Single replacements in a minibinder against an archaeal ArsR family regulator

The starting design was a helical minibinder of 94 residues, modelled with its second and third helices against an ArsR family transcriptional regulator from a Candidatus Aenigmatarchaeota archaeon.

Target sequence: MLWDDVSFVLGSPLAKKILIVINESKEPIAPVQISKLTKIQRTNVSKKLIPLVEKKLVICVNPESRKWRFYEITPKGREVLEKLNRMQ

Starting design: DEEEDAEENLAEVDRLSAEYERLFAEADPDDEAAARRIFFGLMDRLFDLLSERQQLEFSNRMSPHVRRRTAEEYERQAVEAVRIARGILREARQ

Predicted complex (target, then binder):
């Protein structure tokens, strides 16, 4: 399971950039803010957030909203990034 | 177009402000979950009126990560969100 998540992030440069930016944020962060920091178009940020949430690497802190949504990294997401960093 | 839409969107903010003031007034003041749903419903409605650039500014000024959980706090945040959205839209008219 963890190896599958590491492999997914390794195989997706956009997902990796997004996960790193979320991890570095001191506060929950919205797709438009991630887009600004990563230079990835907002629609592509939103598309990549779907599998990151499904794999429980990030979580939406306000699931009651459909559009104004903020995300933060989970302990599992941090573990994936730590494993990726050790592989460098 | 931000400039062409600003006047129509300001009228919609005024309608939303009145609508959500009624929703907060009708809600049980001890029902934090209801107040939370009303608040996030408003945020989505305001967000929809904004361009992507305006959405970034709005998101920089409004955050869902608030420790305050009372119905009163959600209503106070709603008032602030309306003020911020109105300000952003008024700047677009210039």
């Amino acid at each position: 399971m963890l190896w599958d998540d590491v492999s997914f992030v390794l195989g997706s440069p956009l997902a990796k950039k997004i996960l790193i930016v979320i991890n570095e944020s001191k506060e929950p962060i919205a797709p438009v803010q991630i887009s600004k920091l990563t230079k990835i178009q907002r629609t592509n940020v939103s598309k990549k957030l779907i599998p990151l949430v499904e794999k429980k690497l990030v979580i939406c802190v306000n699931p009651e909203s459909r559009k104004w949504r903020f995300y933060e990294i989970t302990p599992k997401g941090r573990e994936v990034l730590e494993k990726l960093n050790r592989m460098q | 177009d931000e400039e062409e839409d600003a006047e129509e969107n300001l009228a919609e903010v005024d309608r939303l402000s009145a609508e959500y003031e009624r929703l907060f007034a009708e809600a049980d003041p001890d029902d934090e979950a209801a107040a939370r749903r009303i608040f996030f419903g408003l945020m989505d409605r305001l967000f929809d009126l904004l361009s992507e650039r305006q959405q970034l500014e709005f998101s920089n000024r409004m955050s869902p990560h608030v420790r305050r959980r009372t119905a009163e706090e959600y209503e106070r945040q709603a008032v602030e969100a309306v003020r911020i959205a109105r300000g952003i839209l008024r700047e677009a008219r210039q």

The binder's helix 2 lay along the target loop running from N62 to W68, while helix 3 reached W68 and the target's helical residues V32, Q33, K36 and R42. Nothing was measured in the laboratory: structures and outcomes alike were computed. Each mutant was made from, and compared with, the best design so far, termed the baseline.

R36H replaced a helix 2 arginine that packed against the target's E64 and formed a salt bridge with it. The replacement was predicted to render the binder less potent at binding. Histidine only grazed E64, probably because it is too short, and too seldom charged, to maintain the ion pair.

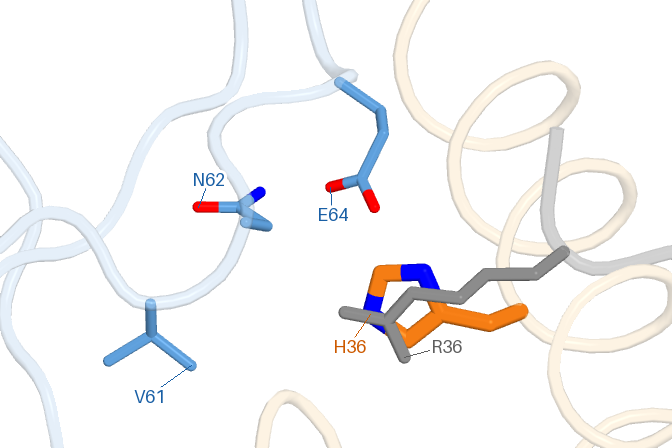
R36H beside target V61, N62 and E64, with the old side chain in gray, the new one in orange and target residues in blue. Only one of the repeated predictions is pictured each time, with dashes for its possible hydrogen bonds; some don't hold up in repeat predictions, and the text doesn't count them.

D44E lengthened a helix 2 aspartate that packed on the target's S65 and K67 and hydrogen-bonded to the backbone of R66, K67 and W68. The variant showed essentially unchanged predicted binding and was not retained. Glutamate gave up the backbone bonds but packed on K67 and formed a salt bridge with R66, which may have compensated.

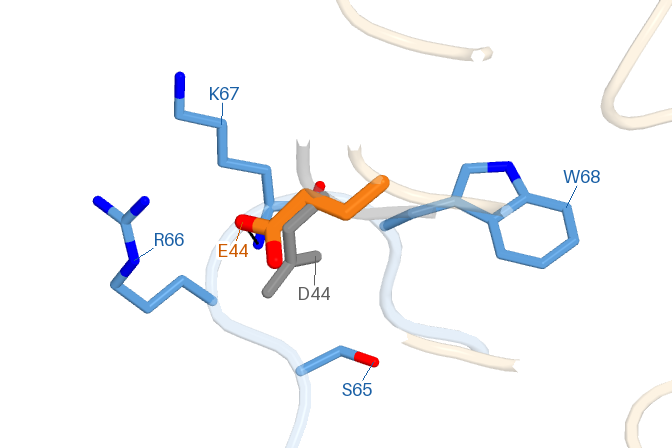
D44E with target S65, R66, K67 and W68.

D44Q put a neutral amide at the same backbone-binding position. Computed target engagement fell far below the baseline, and no reliable pose emerged. Since the similarly sized glutamate was tolerated, loss of negative charge beside the target's R66 and K67 was the likely cause.

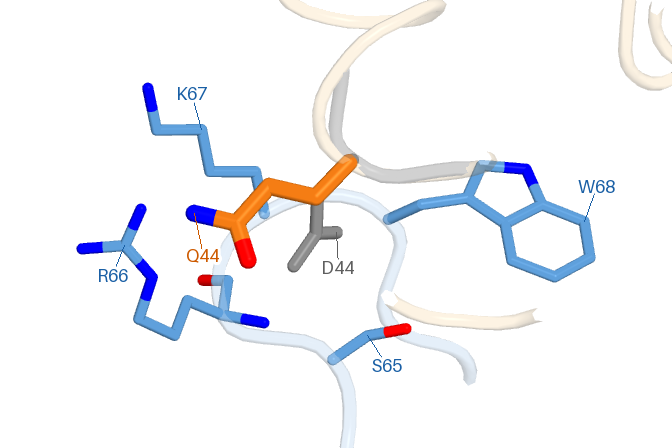
D44Q laid onto the earlier design's pose, with target S65, R66, K67 and W68.

F40L removed a helix 2 aromatic ring that rested on the target's N62, E64, S65 and W68. It left the binder neither more nor less potent in the prediction, and was set aside. Leucine kept all these partners except S65, and the binder's P64, V66 and R67 gained contacts with the target's E27 and P28, possibly offsetting the smaller side chain.

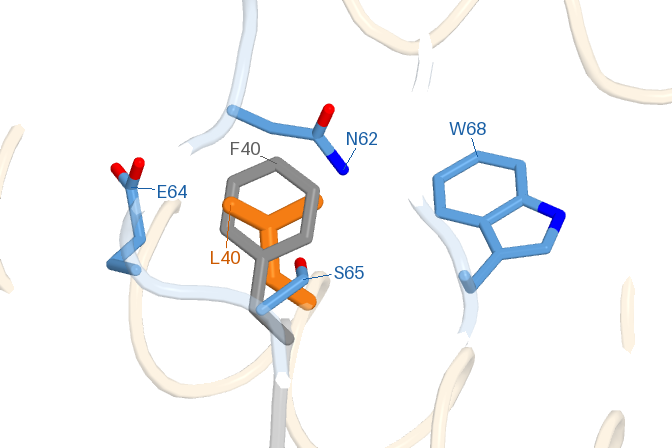
F40L with target N62, E64, S65 and W68.

N60L replaced a helix 3 asparagine that hydrogen-bonded to the target's Q33. The variant showed poorer predicted binding. Leucine packed on Q33 but could not hydrogen-bond to it, and the binder's S59 lost its hold on that residue, suggesting that Q33 preferred a polar partner here.

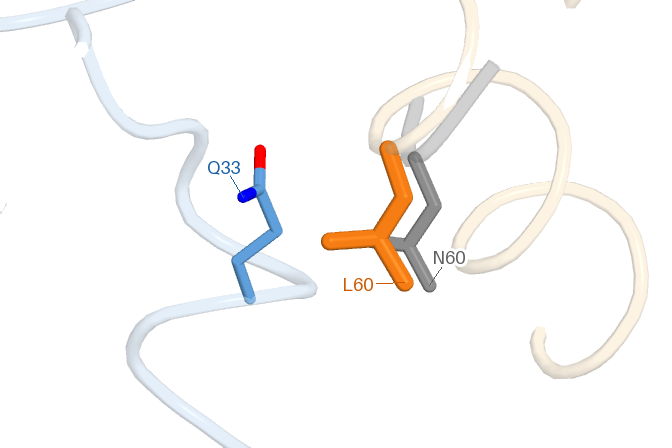
N60L with target Q33.

H65L altered a helix 3 residue with no persistent target contact. Modelled engagement remained comparable to the baseline, which was kept. Leucine made no lasting contact either, consistent with a position that contributed little to the interface.

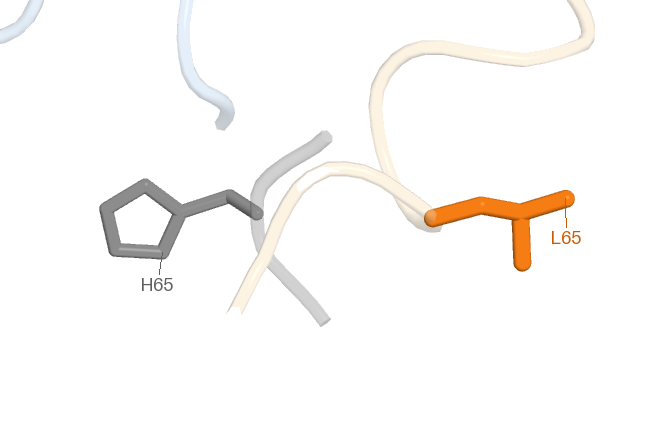
H65L, with the old binder laid onto the new pose and no target residue close enough to draw.

S59W substituted tryptophan for a helix 3 serine that packed against the target's Q33. This was predicted to render the binder far less potent, and the complex could not be placed with confidence. The bulky indole probably could not fit the space that serine had occupied.

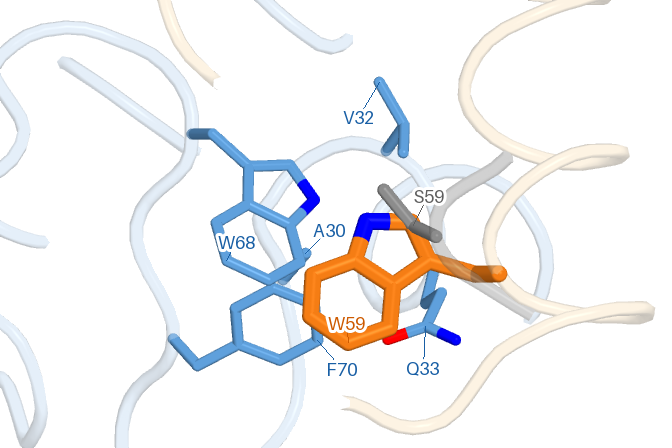
S59W laid onto the earlier design's pose, with target A30, V32, Q33, W68 and F70.

T70V exchanged a hydroxyl for a methyl group in a binder loop residue that had no steady contact with the target. The variant showed better predicted binding and became the baseline. Valine itself remained out of contact, but the binder's S59 now packed on the target's F70, S63 hydrogen-bonded to the backbone of target P28, and Q55 bonded to target R42. The binder's D44 and F47 no longer packed on K67. The benefit appeared indirect, perhaps arising from a change in how the neighbouring helix 3 was seated.

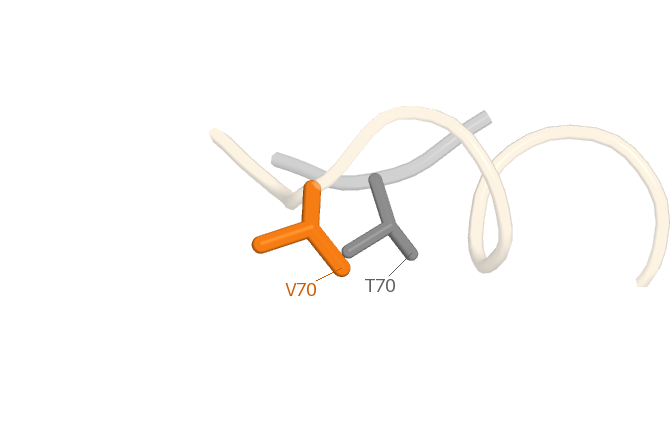
T70V, with the old binder laid onto the new pose and no target residue close enough to draw.

D44Q was next made in the T70V background, where the aspartate packed on the target's S65 and bonded to the backbone of R66, K67 and W68. Predicted engagement was greatly reduced. Glutamine still bonded to the R66 and K67 backbone and packed on K67, but it lost S65 and W68, while the binder's F40 lost E64 and S65. Neutral hydrogen bonding thus seemed a poor substitute for a carboxylate.

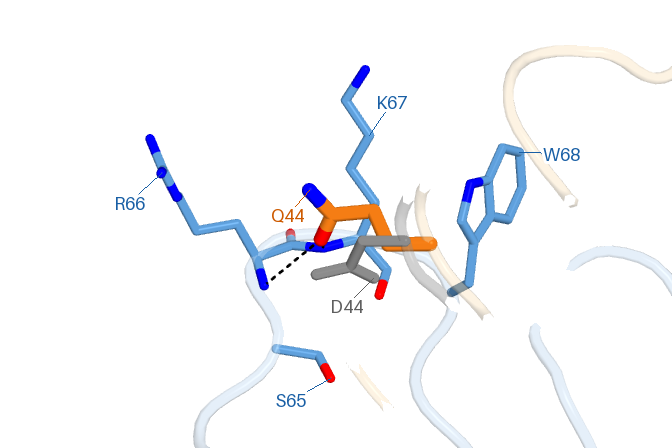
D44Q with target S65, R66, K67 and W68.

M62Y replaced a helix 3 methionine that lay against the target's W68. It rendered the binder much less potent in the model. Tyrosine packed on the target's F70 instead, and the binder's P64 and R67 lost contacts with the target's K26 and E27. The rigid ring may have displaced the end of helix 3, where flexible methionine had been accommodated.

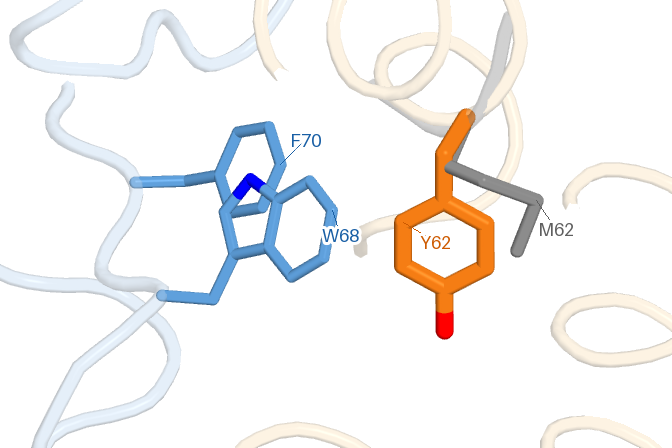
M62Y with target W68 and F70.

E80R reversed the charge of a helix 4 residue that made no steady target contact. The variant showed better computed binding, and T70V+E80R became the baseline. Arginine did not engage the target either, so the contacts left the gain unexplained.

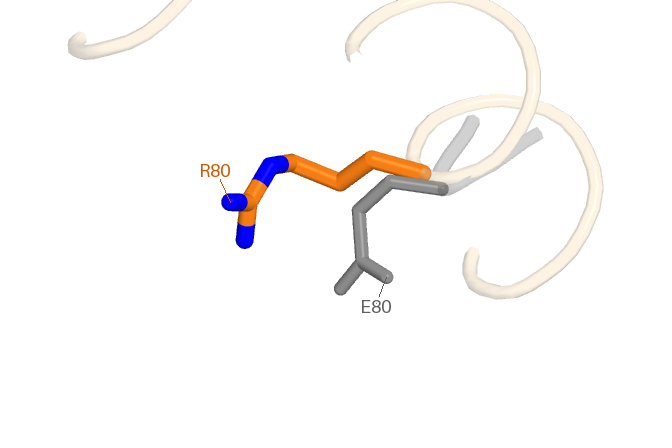
E80R, with no target residue close enough to draw.

D44Q was then introduced into T70V+E80R, whose aspartate packed on the target's S65 and W68 and bonded to the backbone of R66 and W68. Modelled engagement dropped sharply, with no dependable pose. The apparent need for an acidic side chain therefore persisted in this background.

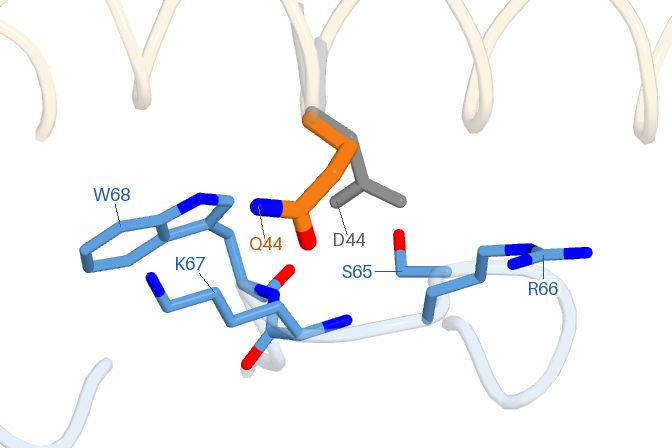
D44Q laid onto the earlier design's pose, with target S65, R66, K67 and W68.

L56V shortened a helix 3 leucine that packed on the target's V32, Q33 and K36. The replacement was expected to render the binder less potent. Valine kept V32 and K36 but missed Q33, and the adjacent binder residue Q55 lost its hydrogen bond to target R42. The shorter side chain probably covered this patch less completely.

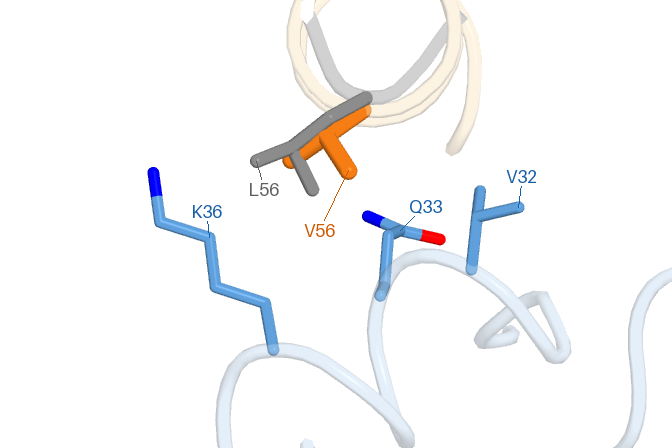
L56V with target V32, Q33 and K36.

E32H removed a negative charge from a helix 2 position with no lasting target contact. The variant showed far poorer predicted binding. Histidine also stayed clear of the target, and the binder's D44 and D48 even gained contacts with K67, so the interface offered no explanation for the decline.

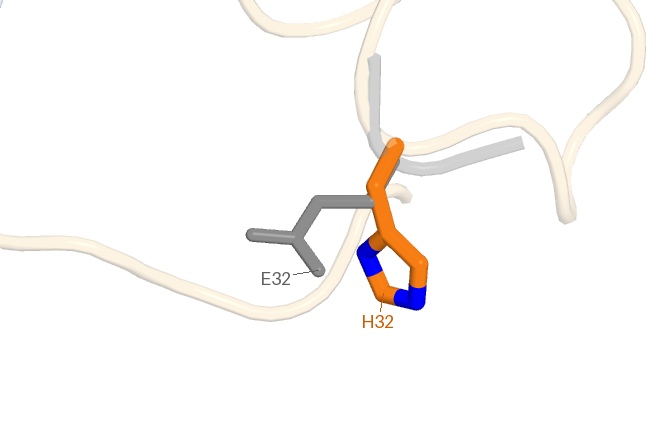
E32H, with no target residue close enough to draw.

L56Q placed a polar side chain where the binder's leucine met the target's V32, Q33 and K36. Computed engagement was reduced relative to the baseline. Like valine, glutamine retained V32 and K36 but lost Q33, suggesting that the site favored leucine's combination of reach and nonpolar bulk.

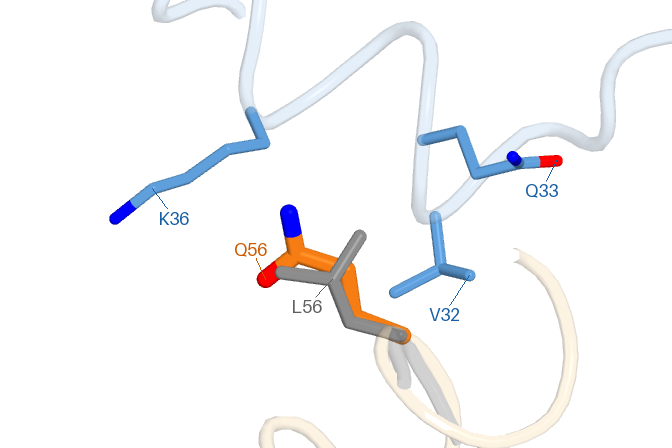
L56Q with target V32, Q33 and K36.

F40L was revisited in T70V+E80R, where the phenylalanine packed on the target's N62, E64 and S65. Here it was predicted to render the binder less potent. Leucine touched N62, E64 and W68 but not S65, and the binder's R36 lost its packing on E64. The hydrogen bonds from binder Q55 to R42 and from binder S63 to P28 also disappeared. Leucine's earlier neutrality may have depended on compensating contacts near E27 and P28, which this baseline already possessed.

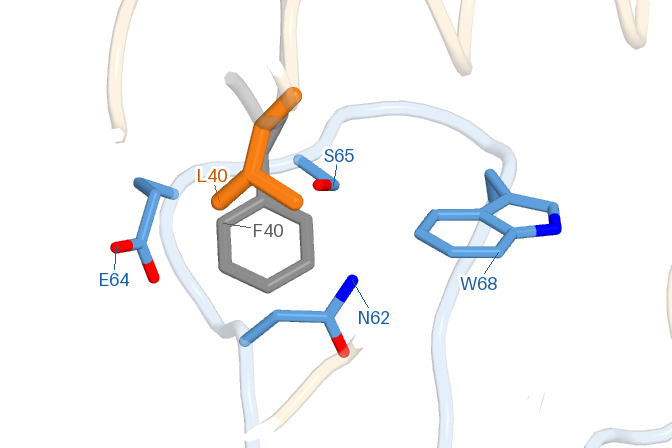
F40L with target N62, E64, S65 and W68.

The best design overall was T70V+E80R, which had a confidently modelled interface and far better predicted binding than the starting design.

Final design: DEEEDAEENLAEVDRLSAEYERLFAEADPDDEAAARRIFFGLMDRLFDLLSERQQLEFSNRMSPHVRRRVAEEYERQAVRAVRIARGILREARQ

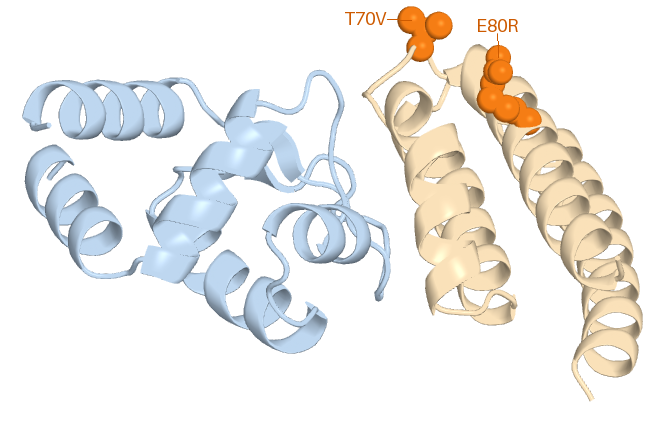
The whole final complex, with the target in pale blue, the binder in pale orange and side chains differing from the start as orange spheres.

Along the target's N62 to W68 loop, the predictions favored an acidic binder residue at 44, where aspartate bonded to the backbone and glutamate was tolerated in the starting design. They also favored arginine at 36 to pair with E64, and phenylalanine at 40. Against the target's V32, Q33 and K36, they favored leucine at 56, a small residue at 59 and a hydrogen-bonding one at 60. Other contacts in the final model were not tested by replacement: binder M43 and F47 packed on target F70, and salt bridges joined binder D48 to K67, E52 to R42, and R67 to E27 and E72.

The predictions argued against neutralizing position 44, placing large aromatic rings at 59 or 62, and making 56 shorter or polar. Away from the interface, they favored valine at 70, arginine at 80 and glutamate over histidine at 32, so positions without target contacts could not be assumed free to vary.